Side-chain replacements in a nanobody directed at a TlpA family disulfide reductase

The target was a TlpA family protein disulfide reductase from Gammaproteobacteria.

Target sequence: MNRLLRPVVPMLLFACCVAQPVVAEPADFTLQDLSGKPVSLSDFRGRWVVVNFWASWCSPCVREIPELVTFQSNHPDVRVIGINFEEGSARDAAEFLRPFAVNFPNLKIGSMPLAPFEPLEGLPTTAIVDPDGEMVERYLGPMNAANLAATLARHADRSGGPE

Starting nanobody (VHH) sequence: QVQLVESGGGLVQAGGSLRLSCAASGFTSRITDMHWYRQAPGKEREWVAAIKWSNPKTHYADSVKGRFTISRDNAKNTVYLQMNSLKPEDTAVYYCNVFVELEEWVIFFYWGQGTQVTVSS

Computed backbone of the complex, before any changes:
Amino acid sequence: MNRLLRPVVPMLLFACCVAQPVVAEPADFTLQDLSGKPVSLSDFRGRWVVVNFWASWCSPCVREIPELVTFQSNHPDVRVIGINFEEGSARDAAEFLRPFAVNFPNLKIGSMPLAPFEPLEGLPTTAIVDPDGEMVERYLGPMNAANLAATLARHADRSGGPE
Amino acid sequence: QVQLVESGGGLVQAGGSLRLSCAASGFTSRITDMHWYRQAPGKEREWVAAIKWSNPKTHYADSVKGRFTISRDNAKNTVYLQMNSLKPEDTAVYYCNVFVELEEWVIFFYWGQGTQVTVSS
């Protein structure tokens, strides 16, 4: 019996939302890279973006890192972005990555959820963002370079085919 | 499967204290991390604190640092959140979140059902 929580005006909130139909807003975030420089997802509009959530204590994430390096080398027109999804310093993450010679930016997760990607169901998680900034897929589990390429090709065919 | 049961929530005056517990059962030998999250009415769920299973490293959101302490009892598969100097802004449902490594394939995230904390002024 909650006398104070009579939500009598959900329709008023609904009326305010009608000012614009929900246009799928492009996904965006701004996070610090491992040196503290801000990086925004919107910096990569016009490209397919692979957003990979990982942590140093996540064994399947670590096994996946060389596959992401290979993928990025073979697909310079795509942007891979790593999100270090763990507590601790950006310095520790950078030191962890050094022997992998990563060829893509890595960003440090913040304390607020990263919409539309979170909540995550686990790690590693890979999200595919199209050139307009729309998340078109989210996959839980490690991917190899070939499976990732096939996944992107499938979405590219759907979004316009060869132009 | 891992099951999580939170307890210790309730109504408390501002400036008071509560201790939350989260007991894990099931296949708990592969737990890597335990976390507390909270969700206030009409807001996004936000991270509060974390503790590693394998070492004593703890981490806190800025909004609770110095007031909240996360701890664990590995023998009981239980994580605790000691909440001191509570403020009305701490009013939320508090969720336990546990990371479990499954077969070296994925780290899976399990969530409890939540426990209500209400801080009255």
């Amino acid at each position: 019996m909650n006398r104070l929580l009579r939500p009598v005006v959900p329709m008023l909130l609904f009326a305010c939302c009608v000012a614009q139909p929900v246009v799928a807003e492009p996904a965006d975030f701004t996070l610090q890279d491992l040196s503290g420089k801000p990086v925004s997802l919107s910096d990569f509009r016009g490209r397919w973006v692979v957003v990979n959530f990982w942590a140093s204590w996540c064994s399947p994430c670590v096994r996946e890192i060389p596959e992401l390096v290979t993928f990025q080398s073979n697909h310079p027109d795509v942007r891979v972005i790593g999100i270090n999804f763990e507590e601790g310093s950006a310095r520790d993450a950078a030191e962890f990555l050094r022997p992998f010679a990563v060829n893509f930016p890595n960003l440090k997760i913040g304390s607020m959820p990263l919409a539309p990607f979170e909540p995550l169901e686990g790690l590693p998680t890979t999200a595919i963002v199209d050139p307009d900034g729309e998340m078109v897929e989210r996959y839980l589990g490690p991917m190899n370079a070939a499976n990732l390429a096939a996944t992107l090709a499938r979405h590219a065919d759907r979004s316009g085919g060869p132009e | 499967q891992v099951q999580l049961v939170e307890s210790g929530g309730g109504l408390v005056q501002a400036g008071g204290s509560l201790r939350l517990s989260c007991a894990a059962s099931g296949f708990t030998s592969r737990i890597t991390d335990m976390h507390w999250y909270r969700q206030a009415p009409g807001k996004e769920r936000e991270w509060v604190a974390a503790i590693k299973w394998s070492n004593p490293k703890t981490h806190y959101a800025d909004s609770v640092k110095g007031r909240f302490t996360i701890s664990r009892d590995n023998a009981k598969n239980t994580v605790y959140l000691q909440m001191n100097s509570l403020k009305p802004e701490d009013t939320a449902v508090y969720y336990c979140n546990v990371f479990v490594e499954l077969e070296e394939w994925v780290i899976f995230f399990y969530w409890g059902q939540g426990t209500q904390v209400t801080v009255s002024s």

The target site consisted mostly of loops, which carried Trp57, Phe85, Glu87 and the stretch from Leu120 to Pro124, with Arg63 on a helix and Leu140 on a strand. Numbering is sequential along each chain, not by an antibody scheme. All structures and binding effects were computed, and none was measured. Replacements were made in the binder, always on the best design so far (the baseline), and were carried forward only where stated.

Design 1 was p.Asp33Thr/p.Trp105Asp/p.Phe109Ser. Asp33 lay near target Glu87, Trp105 rested on target Pro142, and Phe109 covered target Phe85 and Leu120 to Leu123. With these replacements, predicted binding rose greatly, and this design became the baseline. Thr33 met target Trp57, Asp105 formed a salt bridge with target Arg63, and Ser109 kept a backbone hydrogen bond to target Glu121. Binder Phe99 now reached target Phe85 and Leu123. Exchanging a charge repulsion for an attraction probably helped, although no replacement was tested alone.

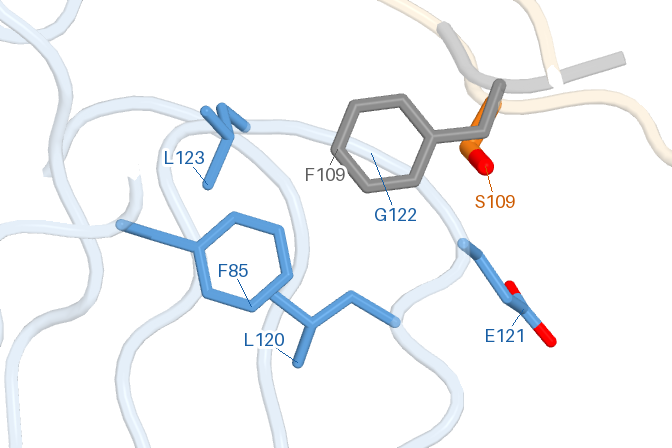
Close-up of p.Phe109Ser (old side chain gray, new orange) with target Phe85 and Leu120 to Leu123 (blue). Each close-up shows one of several predicted models, with close polar atoms joined by dashes; a bond that most other predictions lack is treated as absent in the text.

Design 2, p.Ala50Arg/p.Glu104Trp/p.Phe108Asn, altered residues that contacted target Glu87, Arg63 and Leu140, respectively. Our calculations indicated that it strongly disfavored complex formation. No reliable binding geometry emerged, so crowding by arginine and loss of the phenylalanine's nonpolar contact remained conjectures.

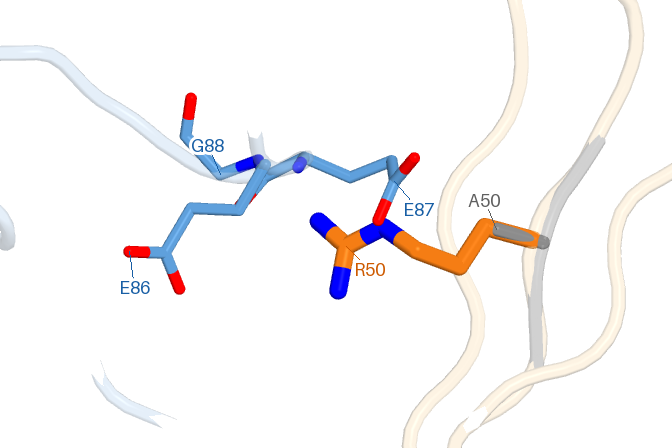
The p.Ala50Arg variant laid onto the baseline pose, beside target Glu86, Glu87 and Gly88.

Design 3 was p.His59Asn/p.Phe99Ala/p.Glu104Pro. His59 touched target Glu87, Phe99 lay against target Trp57, Phe85, Gly122 and Leu123, and the Glu104 backbone bonded to target Arg63. Its predicted effect on binding was highly unfavorable. The binder could not be placed with confidence, plausibly because alanine could not fill the aromatic ring's space.

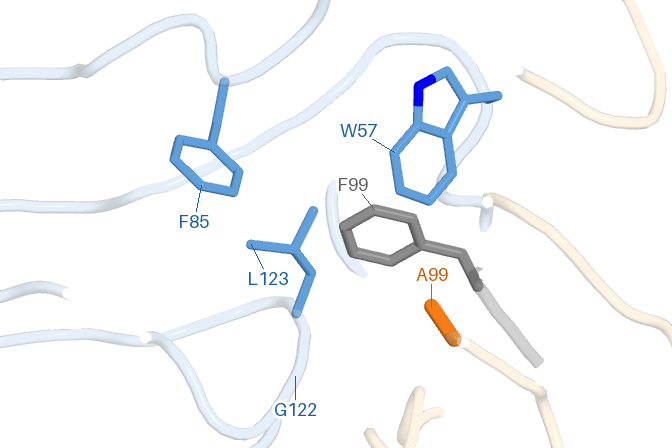
The p.Phe99Ala replacement with target Trp57, Phe85, Gly122 and Leu123.

Design 4 was p.Ser29Glu/p.Lys52Ile/p.Glu104Pro. Ser29 had no stable partner, Lys52 leaned on target Trp57, and Glu104 bonded to target Arg63. When these replacements were applied, predicted binding stayed about flat. Glu29 remained free, Ile52 only grazed the tryptophan, and Pro104 preserved the hydrogen bond, presumably because it required only the backbone carbonyl.

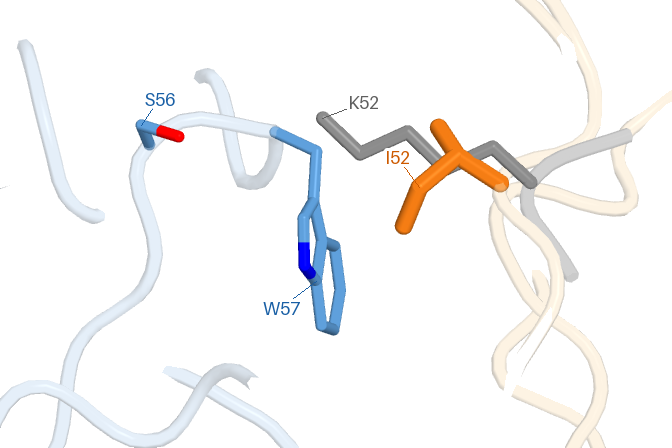
The p.Lys52Ile replacement with target Ser56 and Trp57.

Design 5 was p.Glu104Pro/p.Val106Ile/p.Ile107Asp. Glu104 and Val106 contacted target Arg63 and Leu140, while Ile107 sat against target Cys58 and Pro60 and paired its backbone with target Leu123. Calculations indicated that the combination disfavored complex formation. The backbone bonds survived, Ile106 added target Gly141, and Asp107 touched target Trp57 and Cys58 but not Pro60. Placing a carboxylate on this nonpolar patch was probably costly.

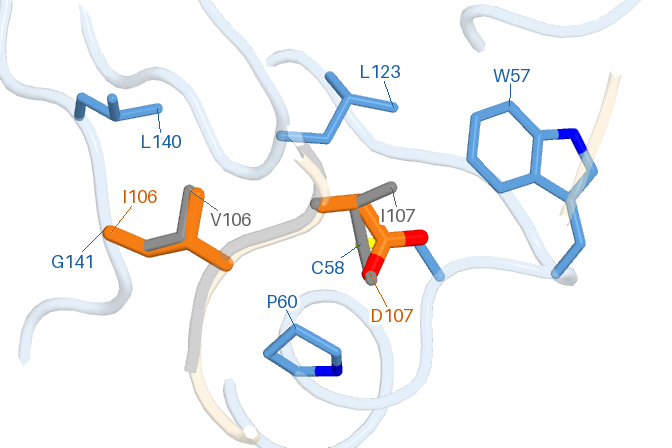
The p.Val106Ile/p.Ile107Asp replacements with target Trp57, Cys58, Pro60, Leu140 and Gly141.

Design 6 was p.Glu104Tyr/p.Asp105Asn/p.Ser109Gly. The first two residues engaged target Arg63, and Ser109 engaged target Glu121. The computed verdict was strongly unfavorable. Tyr104 lay along the arginine, but Asn105 offered it a hydrogen bond in place of the salt bridge, and binder Phe99 lost target Leu123. Gly109 kept only its backbone bond. Lost charge pairing and a more flexible loop may both have contributed.

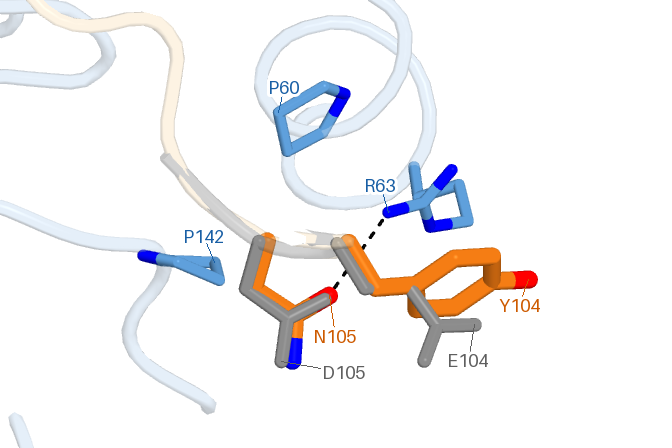
The p.Glu104Tyr/p.Asp105Asn replacements with target Pro60, Arg63 and Pro142.

Design 7 was p.Thr32Asp/p.Lys57His/p.Ile107His. Thr32 touched target Trp57, binder Lys57 skimmed target Asp92, and Ile107 covered target Cys58 and Pro60. With these replacements, predicted binding fell. Asp32 and His107 retained their contacts, and His107 also reached target Trp57, which binder Thr33 lost. The more polar side chains probably suited this surface less well.

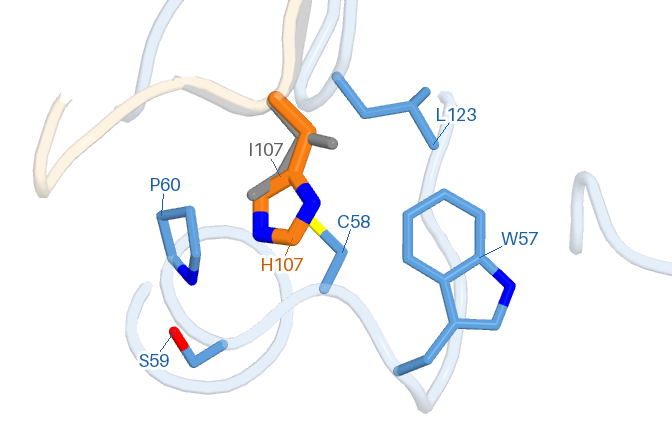
The p.Ile107His replacement with target Trp57 to Pro60 and Leu123.

Design 8, p.Lys52Gln/p.Glu104Tyr/p.Phe108Asp, changed residues contacting target Trp57, Arg63 and Leu140, respectively. Our calculations indicated that complex formation was heavily disfavored. Tyr104 made additional contacts with the arginine, but Gln52 and Asp108 scarcely reached their former partners. Losing the aromatic cover over target Leu140 was a likely cause.

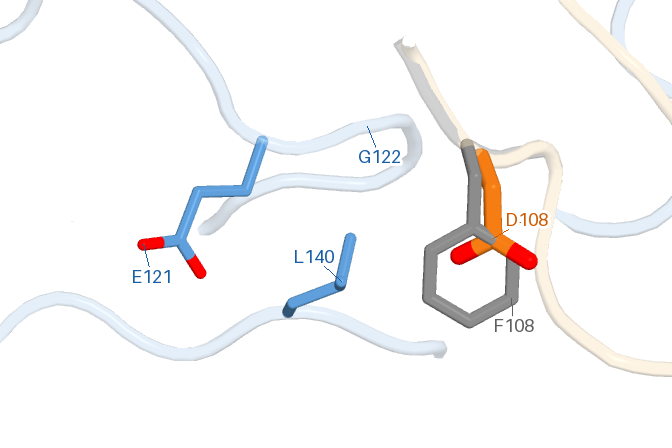
The p.Phe108Asp replacement with target Glu121, Gly122 and Leu140.

Design 9 was p.Thr33Lys/p.Phe99Ile/p.Asp105Gly. Thr33 and Phe99 shared target Trp57, and Asp105 paired with target Arg63. The predicted effect was very unfavorable. No dependable model of the complex was obtained, perhaps because an aromatic contact and a salt bridge were removed together.

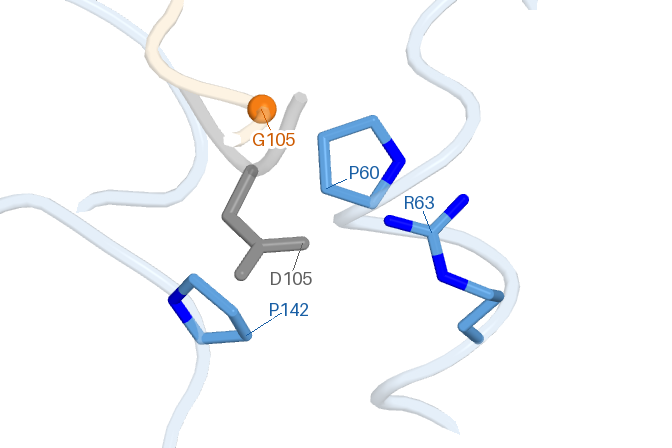
The p.Asp105Gly variant laid onto the baseline pose, with target Pro60, Arg63 and Pro142.

Design 10, p.Lys52Ile/p.Lys57His/p.His59Lys, changed CDR2 residues that touched target Trp57, Asp92 (marginally) and Glu87, respectively. Once they were replaced, modelled binding went down. Ile52 kept its contact and His57 had none. Lys59 lay against target Glu87 and Gly88 without forming a salt bridge, while binder Ala50 lost that glutamate. Disturbed packing there may have been responsible.

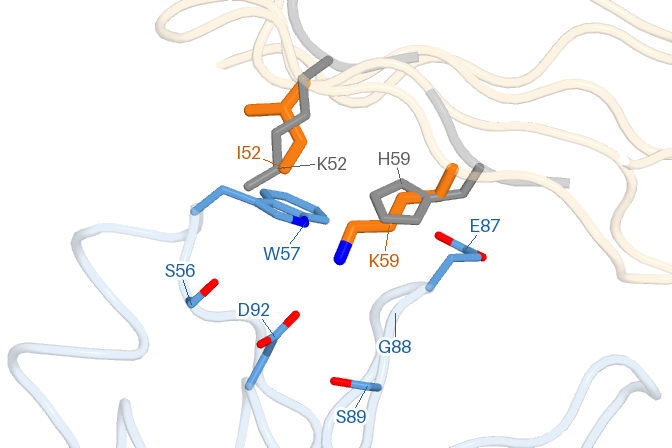
The p.Lys52Ile/p.His59Lys replacements with target Trp57, Glu87, Gly88 and Asp92.

Design 11 was p.Thr32Ile/p.Glu101Gln/p.Val106Ile. Thr32 touched target Trp57, Glu101 lacked a consistent partner, and Val106 rested on target Leu140. Calculations indicated that it favored complex formation, and it became the baseline. Ile32 stayed on the tryptophan, now joined by binder Ile107, while Gln101 brushed target Pro60 and Ile106 extended to target Gly141. Added nonpolar surface plausibly helped, but the contributions could not be separated.

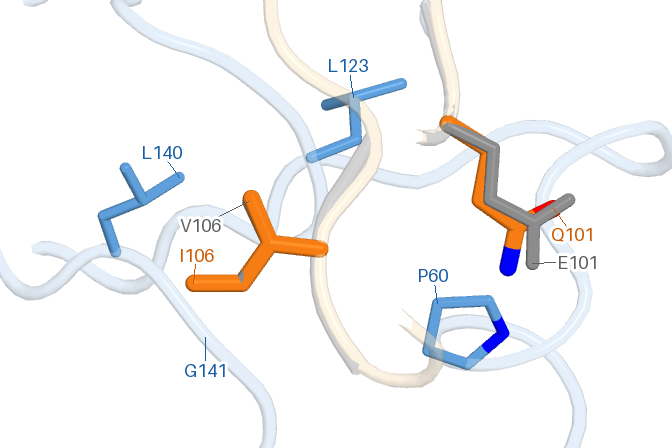
The p.Glu101Gln/p.Val106Ile replacements with target Pro60, Leu123, Leu140 and Gly141.

Design 12 was p.Arg30Ser/p.Lys52Arg/p.Ile107Asn. Arg30 made no lasting contact, Lys52 grazed target Trp57, and Ile107 covered target Trp57, Cys58 and Pro60. The prediction for binding was unfavorable. The binder adopted a different pose, with Arg52 forming a salt bridge to target Glu118 and hydrogen bonds to the backbone of target Ser111 and Met112. Asn107 left target Cys58 and Pro60, a loss the new bonds apparently did not offset.

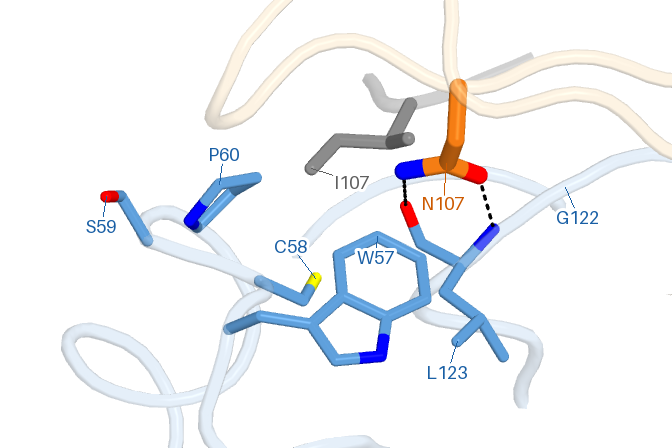
The p.Ile107Asn replacement with target Trp57 to Pro60, Gly122 and Leu123.

Design 13 was p.Pro56Gly/p.Ile107Asp/p.Ser109Ala. Pro56 had no regular partner, Ile107 occupied the same nonpolar patch, and Ser109 bonded to the backbone of target Glu121. With these replacements, expected binding decreased. The backbone bonds persisted, but Asp107 lost target Cys58 and Pro60, again suggesting a need for a hydrophobic side chain.

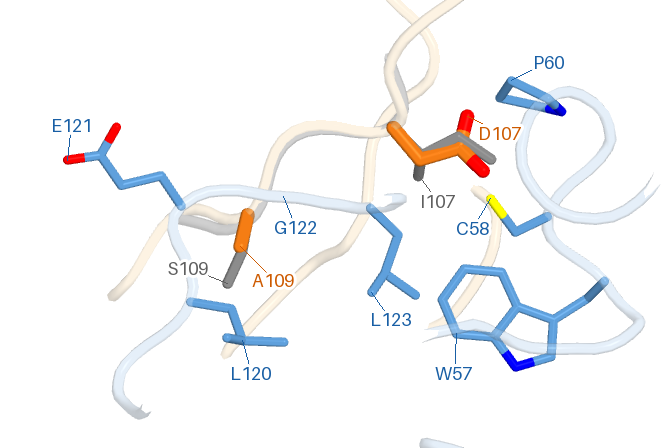
The p.Ile107Asp/p.Ser109Ala replacements with target Trp57, Cys58, Pro60 and Leu120 to Leu123.

Design 14, p.Ala50Tyr/p.Asp105Gly/p.Ile107Glu, altered the partners of target Glu87, Arg63 and the patch around Cys58. Our calculations indicated that it greatly disfavored complex formation. Tyr50 met target Trp57 instead, binder His35 lost its hydrogen bond to target Glu87, and framework contacts with target Ser111 and Met112 were lost. Gly105 had no salt bridge, and Glu107 set a charge against target Cys58 and Pro60. Any of these could have contributed.

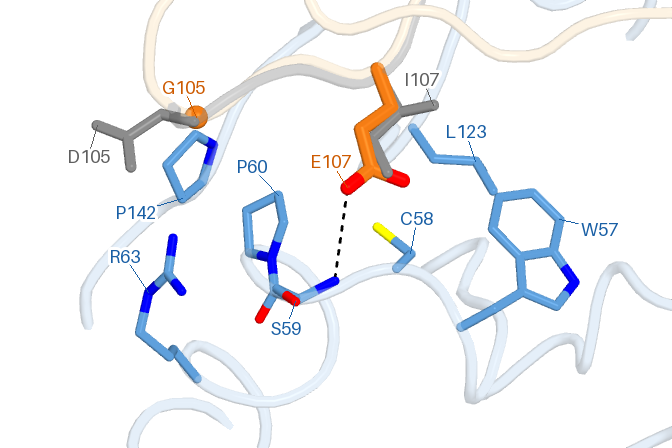
The p.Asp105Gly/p.Ile107Glu replacements with target Trp57 to Pro60, Arg63 and Pro142.

Design 15 was p.Thr33Pro/p.His59Tyr/p.Phe99Ala. Thr33 touched target Trp57, His59 touched target Glu87, and Phe99 spanned target Trp57, Phe85 and Leu123. The computed effect was strongly unfavorable. The binder's placement was uncertain, as in every design that replaced Phe99, suggesting that its ring anchored the interface.

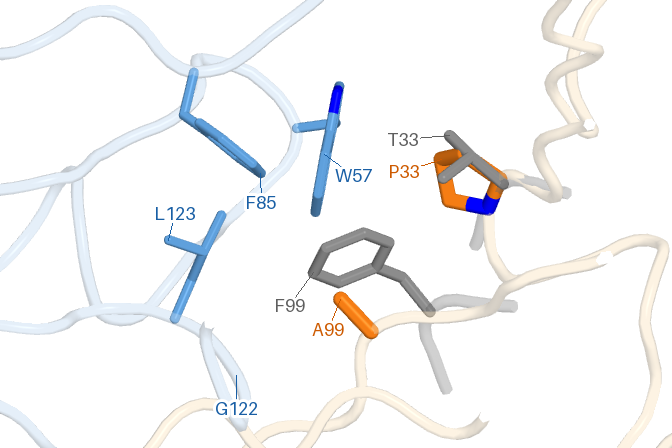
The p.Thr33Pro/p.Phe99Ala variant laid onto the baseline pose, with target Trp57, Phe85, Gly122 and Leu123.

Design 11 was the best overall, combining p.Asp33Thr/p.Trp105Asp/p.Phe109Ser with p.Thr32Ile/p.Glu101Gln/p.Val106Ile. Its interface was modelled with confidence, and its predicted binding far exceeded that of the starting nanobody.

Final sequence: QVQLVESGGGLVQAGGSLRLSCAASGFTSRIITMHWYRQAPGKEREWVAAIKWSNPKTHYADSVKGRFTISRDNAKNTVYLQMNSLKPEDTAVYYCNVFVQLEEDIIFSYWGQGTQVTVSS

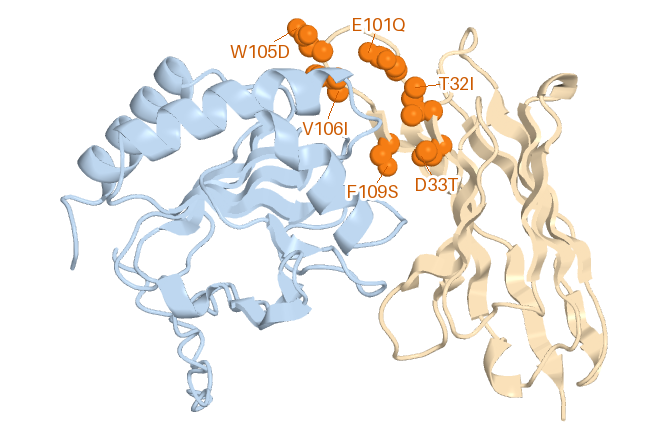
The final complex, with the target pale blue, the binder pale orange and side chains that differ from the start as orange spheres.

Overall, the predictions favored an interface carried by CDR3, although replacements were always tested in groups. They favored aromatic Phe99 against target Trp57, Phe85 and Leu123, aliphatic Ile107 over target Cys58 and Pro60, hydrophobic Ile106 and Phe108 on target Leu140, and acidic Asp105 opposite target Arg63. Binder positions 104, 107 and 109 supplied backbone hydrogen bonds. Elsewhere, the preferred binder had uncharged Ile32 and Thr33 beside target Trp57 and kept His35, Trp47, small Ala50 and His59 around target Glu87. The predictions argued against polar or charged side chains at binder positions 107 and 108, bulk at 50, an acid at 33, and loss of either the ring at 99 or the charge at 105.